The starting design is a 66-residue minibinder that lays its first helix against bacterial ketosteroid isomerase, with nearby loops and strands touching the target on either side. Nothing here was made or assayed: all structures and binding effects are computed.

Target sequence: MSVEITPASMEALIRRYFAACNAADYEGLTSCFTPDAVHYFPPGLPEIPWRGADVIARKWIWCVENLGSQWTIEKVLCSSTAPEAVIEWTHWKNKAGTALRGDEWYVFDTGTGLVKEIRAYYASPSDSSVPVSELAEFDYAGRGYHLTSP

Starting binder: MINLTIELSEDYTLEDLKMALSINQQGVPPDKYTLIVGGKEKSLTKVERTKDYDFILTLDGEEHII

Predicted complex (target, then binder):
Amino acid sequence: MSVEITPASMEALIRRYFAACNAADYEGLTSCFTPDAVHYFPPGLPEIPWRGADVIARKWIWCVENLGSQWTIEKVLCSSTAPEAVIEWTHWKNKAGTALRGDEWYVFDTGTGLVKEIRAYYASPSDSSVPVSELAEFDYAGRGYHLTSP
Amino acid sequence: MINLTIELSEDYTLEDLKMALSINQQGVPPDKYTLIVGGKEKSLTKVERTKDYDFILTLDGEEHII
């Protein structure tokens, strides 16, 4: 028996996921994923990809506790014909006072409606003296993006 | 100037340190590192990232590749 997945249901689940990240809510986090969901990253982090809802949850909680992490969703686009979405996000690392902007793709499991795959991509700045890794000469303020951590 | 502050528990591992270094400053190397373990500052200097995504660093005067 498959579950109906709509643009609205995908966006709602993604927003619930980010709220759980921000709250360091283990049960909230694991409830968003299939048990063997995979979160992919560009190279440079140890022990990637993160495999399993438990691992994904524990790693994000680690970030909140150790980096002062908070995340904001900047934009959500959901497919009307496939169980897939893409978002833009900002990861605010509040202890260091730095931030990283990126985007990521979501694939939803049609059997459960839960996230089974995330593929993250993010900015790669050329100037190490700048604390925010983001697009060059892009008008974040004029486009309505968050400019500071919530 | 970017100062990367890392706070780890007393039972931290070098894997925890590598994760903190890697994720906190994705794509933006800091100018200064401050490592606090159990409320006490530990000496973390000479931090260099290799092209294979390891770190070469000096922790309390001892060299590591992590």

Along the binder's helix, K18 rests on target P46, M19 on target P46, W50 and W62, and I23 on target L45 and L67. Binder S22 and R49 hydrogen-bond to the backbone of target G44, and binder Y53 leans on the same loop. Each mutant changes the working design, meaning the best binder so far, and replaces it only if predicted to bind more tightly.

The first mutant is L8Y/I23L/Q26M/R49L. L8 grazes target W62 and N66, I23 meets the two target leucines, Q26 hydrogen-bonds to target K93 and Y122, and R49 holds target G44. It is predicted to bind more weakly, and no reliable binding position emerges. Removing two hydrogen-bonding side chains may contribute, but the four changes cannot be separated.

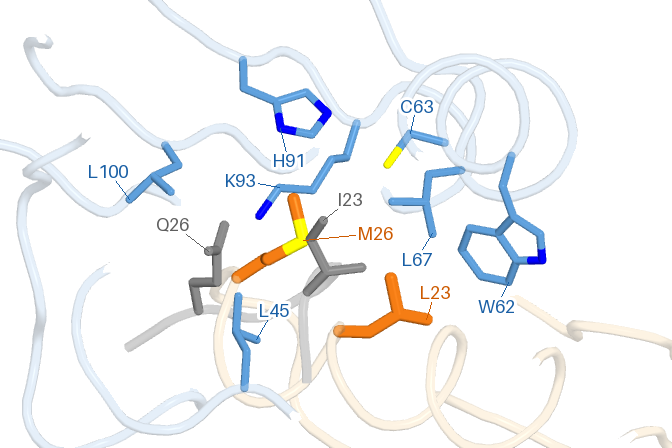
Q26M and I23L, with old side chains gray, new ones orange, and target residues including L45, L67 and K93 blue. The close-ups each come from a single predicted structure, whose polar contacts are dashed; the text follows the consensus of the predictions, so the two can differ.

E15T/I23F changes a glutamate near the like-charged target E47, and the isoleucine on target L45 and L67. Predicted binding is far tighter, making this the working design. T15 nestles against target P46 and E47, while F23 keeps the old contacts and adds target W50, W60, C63 and H91. Relieving repulsion and filling a largely hydrophobic pocket could both help, even though binder Q26 loses its hydrogen bonds.

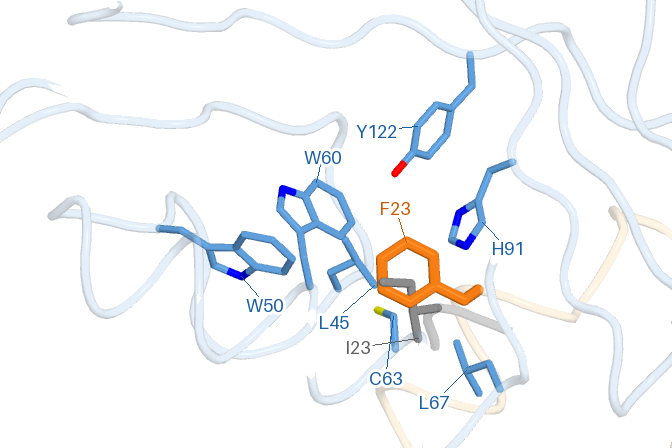
I23F among target L45, W50, W60, C63, L67 and H91.

P29S alters a loop proline with no lasting target contact. The mutant is predicted to bind about as well as before. S29 only brushes target S128, and gains and losses elsewhere may cancel.

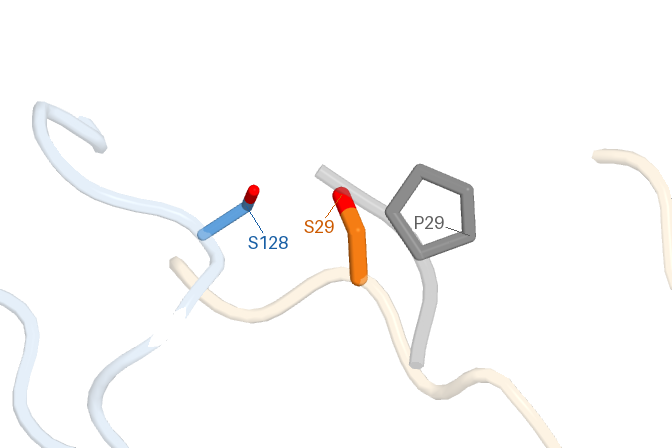
P29S beside target S128.

In T15E/F23M/V28L/L35M, T15 starts on target P46 and E47, F23 in the pocket, V28 on target S128 and L35 without a partner. Weaker binding is predicted. E15 again faces target E47, M23 misses target W60, C63 and H91, and neither L28 nor M35 holds a contact. Renewed repulsion and an emptier pocket are plausible causes.

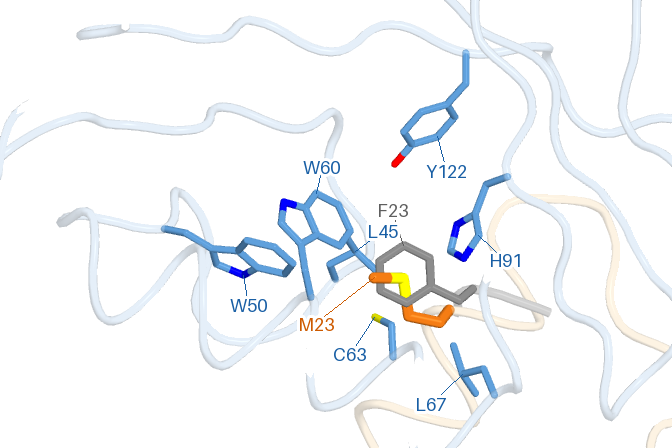
F23M with target W50, W60, C63 and H91.

Q26H replaces a glutamine that now only skims target residues such as K93, T98 and P125. This mutant is predicted to bind more tightly, and H26 is kept. It settles against target L100 and Y122, suggesting that a compact ring fits here better than a flexible amide once F23 is present.

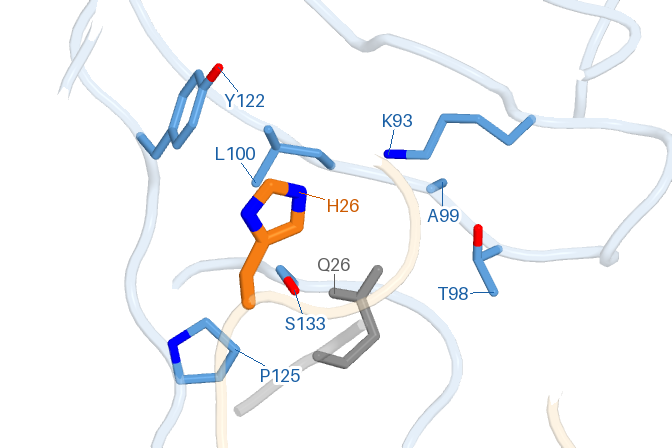
Q26H near target K93, L100 and Y122.

V28L, on its own, enlarges the side chain resting on target S128. Predicted binding is essentially unchanged, so valine stays. Leucine touches the same serine, and its extra carbon apparently finds little to do.

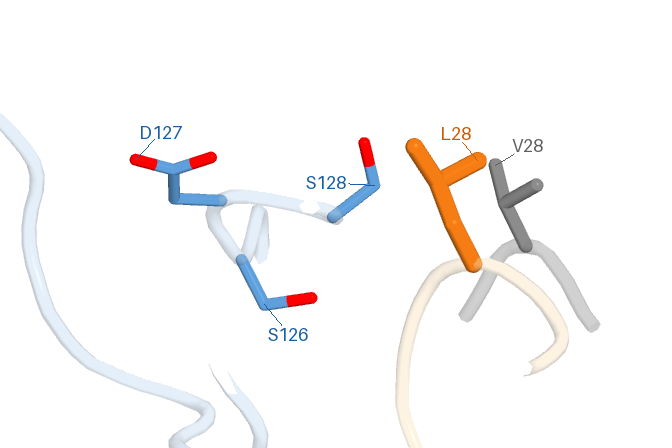
V28L alongside target S126, D127 and S128.

M19F/Y53G changes the methionine lying across target P46, W50, K59 and W62, and the tyrosine on target P43 and G44. The pair is predicted to bind far more weakly, with no dependable model of the complex. A rigid ring may not fit where methionine bends, and glycine both removes a packing side chain and may loosen the binder's strand.

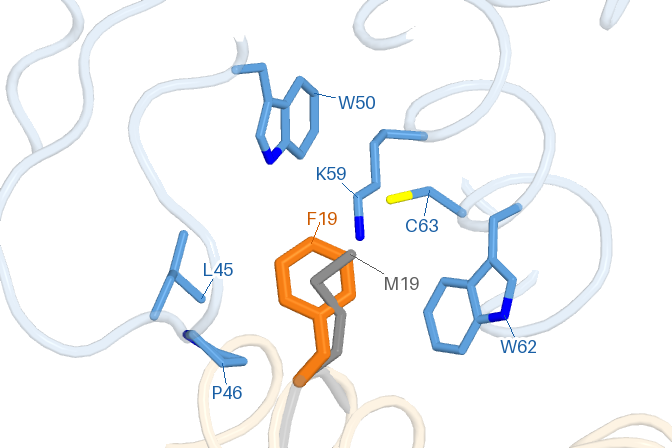
M19F among target P46, W50, K59 and W62.

E7G/L8F/M19R/H26S alters E7 on target K95, L8 on target W62, M19 by the target tryptophans, and H26 on target L100 and Y122. Modelled binding is much weaker, and the binder cannot be placed with confidence. Burying a charge at position 19 or losing the ring at 26 could be costly, though neither is tested alone.

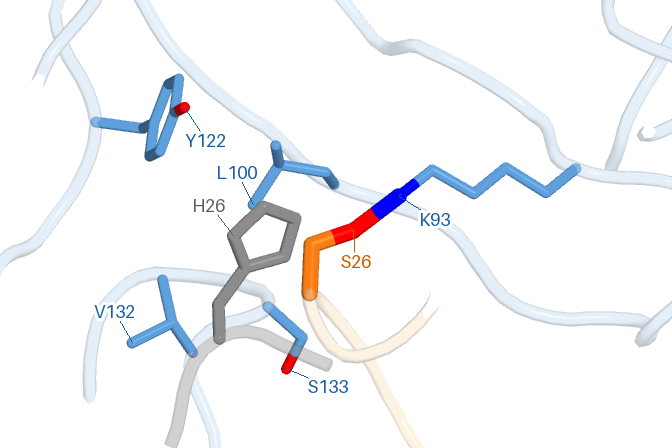
H26S with target K93, L100 and Y122.

K18M swaps the lysine on target P46 for an uncharged chain of similar length. The prediction is far weaker binding. M18 still touches that proline, and binder F55 gains target G44 and L45, but H26 loses target L100 and Y53 loses target G44. The binder may have shifted, although the contacts do not fully explain so large a drop.

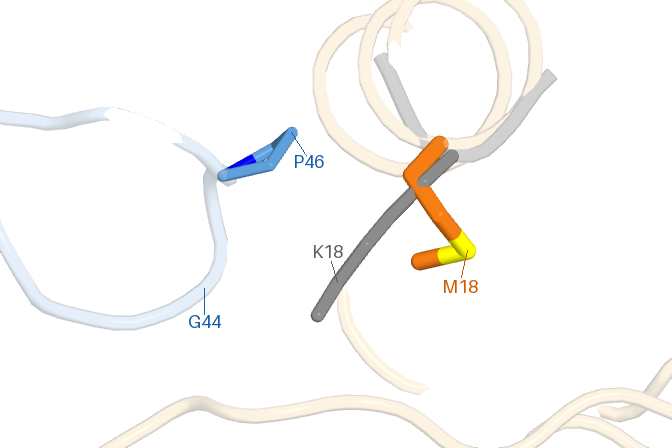
K18M beside target G44 and P46.

P29S comes up again, now with H26 present and the proline still lacking a steady partner. Predicted binding stays about level, and the change is not kept. S29 forms a backbone hydrogen bond with target S128, while M19 loses target K59. An added hydrogen bond need not bring a net gain.

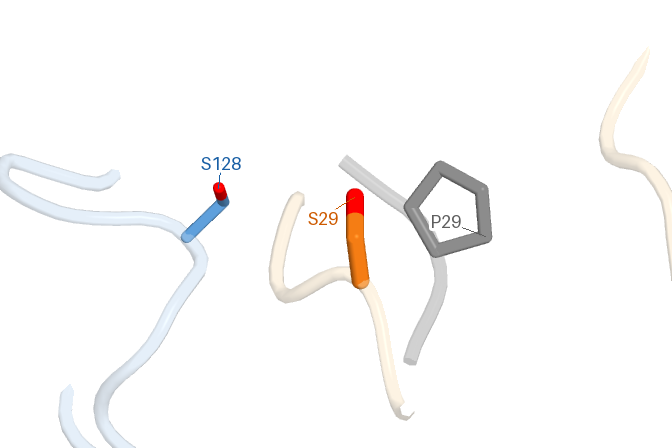
P29S and target S128.

I2T/L8S/T15L/V28H changes I2 on target S129, L8 on target W62, T15 on target P46 and E47, and V28 on target S128. This combination is predicted to bind more weakly. L15 and H28 keep their predecessors' partners, T2 loses contact, and S8 trades the tryptophan for a hydrogen bond to target N66. Lost packing may outweigh the new polar contact.

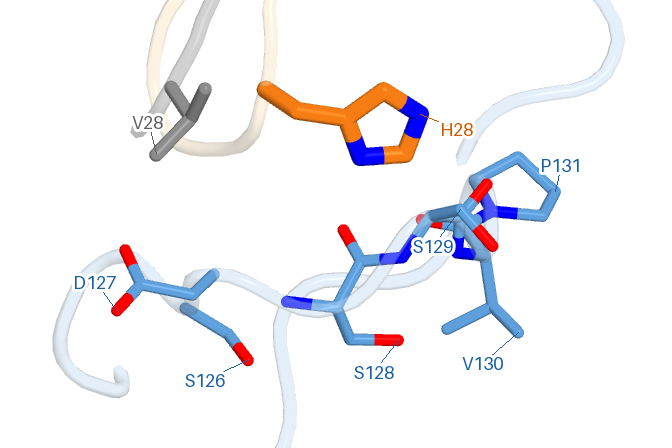
V28H along the target loop from S126 to P131.

N24D puts an acid in place of an asparagine that lies against target K93 and hydrogen-bonds to target T98. It is predicted to bind far more weakly. D24 keeps the hydrogen bond but loses the lysine contact, despite their opposite charges. Perhaps the carboxylate sheds water without gaining a salt bridge in return.

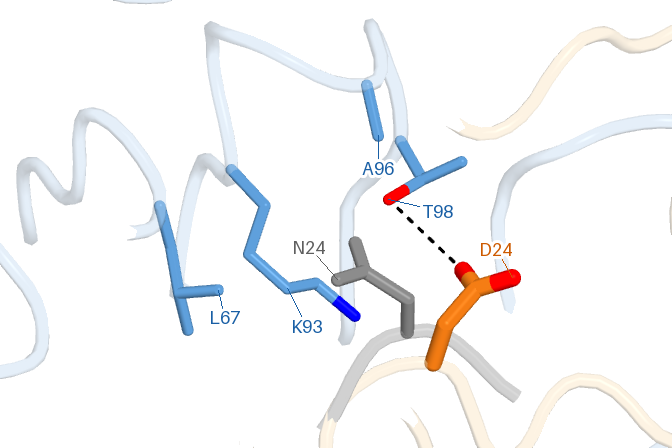
N24D near target K93, A96 and T98.

I2K replaces the isoleucine touching target S129. Tighter binding is predicted, and K2 joins the working design. The lysine merely grazes target S128, but binder M1 now makes a backbone hydrogen bond to that serine and rests on target P131. The benefit seems indirect, arising from a repositioned N-terminus.

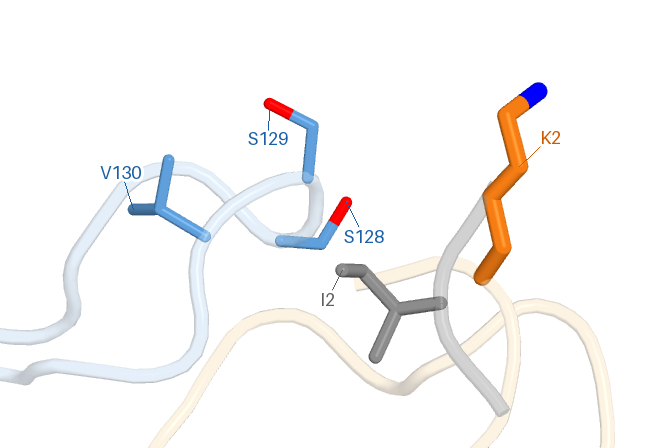
I2K with target S128, S129 and V130.

K2H/D16M changes that lysine, near target S128, along with an aspartate that lies against target W62 and hydrogen-bonds to it. The mutant is predicted to bind much more weakly. H2 has no stable partner, and M16 touches the tryptophan without the hydrogen bond. That loss may matter, but so may the change at position 2.

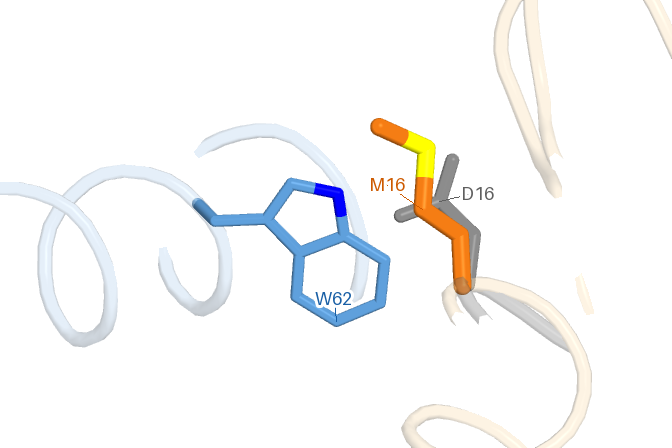
D16M beside target W62.

S9P/V28L/P29K/T45S alters four loop residues: S9 skims target N66, V28 rests on target S128, P29 brushes it, and binder T45 has no regular contact. The result is predicted to bind more tightly, so all four carry forward. L28 now reaches target P125 and P131, while the other three gain no contacts. Backbone hydrogen bonds also appear from M1 to target S129 and from H26 to target S133. Since V28L alone made little difference earlier, its altered surroundings may let it sit differently.

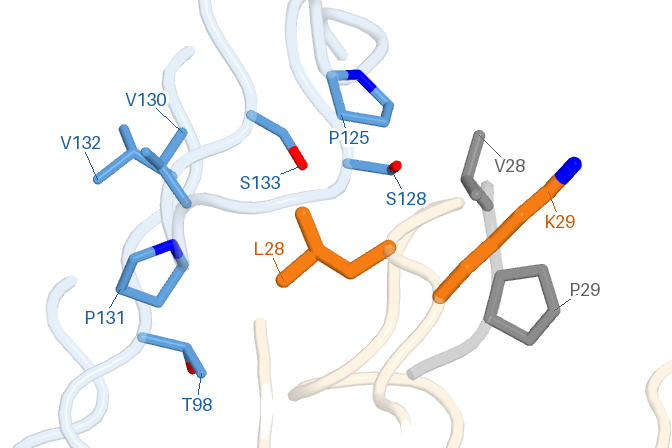
V28L and P29K near target P125, S128, P131 and S133.

L57F enlarges a strand residue with no consistent target contact. Predicted binding weakens. F57 finds no partner either, yet M1 loses target T98 and its hydrogen bonds to target S128 and S129. The added bulk may disturb the N-terminus through the binder's own fold.

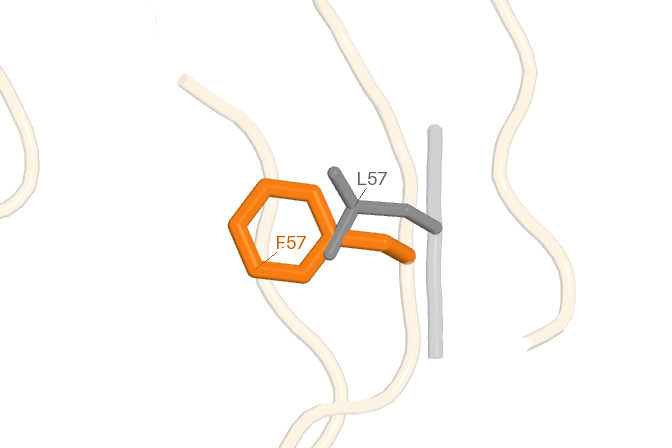
L57F, with no target residue close enough to draw.

The best design overall carries I2K/S9P/E15T/I23F/Q26H/V28L/P29K/T45S. Its interface is modelled with confidence, and it is predicted to bind far more tightly than the start.

Final binder: MKNLTIELPEDYTLTDLKMALSFNQHGLKPDKYTLIVGGKEKSLSKVERTKDYDFILTLDGEEHII

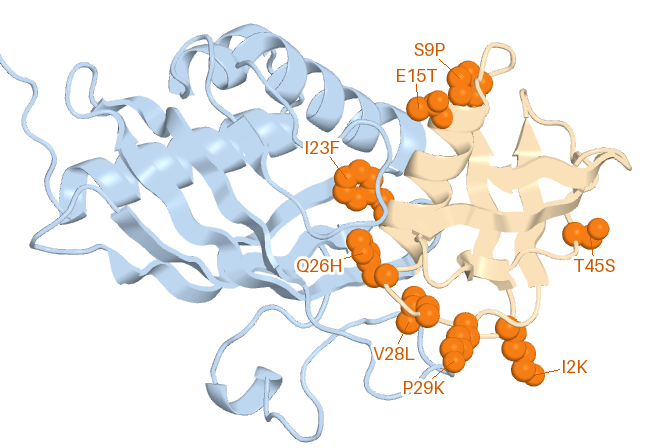
The final complex, with the target pale blue, the binder pale orange, and side chains that differ from the start as orange spheres.

Against this target, the predictions favor a binder helix with an aromatic ring at 23 for the pocket around target W50 and W60, a flexible methionine at 19, an uncharged residue at 15 and a neutral amide at 24. They favor keeping K18 on target P46, L8 and D16 on target W62, and S22, R49 and Y53 around target G44. Beyond the helix, they favor histidine at 26 against target L100 and Y122, with L28 and the N-terminal backbone engaging the target loop around S128 and P131. The clearest things to avoid are an acid at 24, methionine at 18 and phenylalanine at 57. Combined changes also argue, less directly, against a negative charge facing target E47, a smaller side chain at 23, and a ring or charge at 19.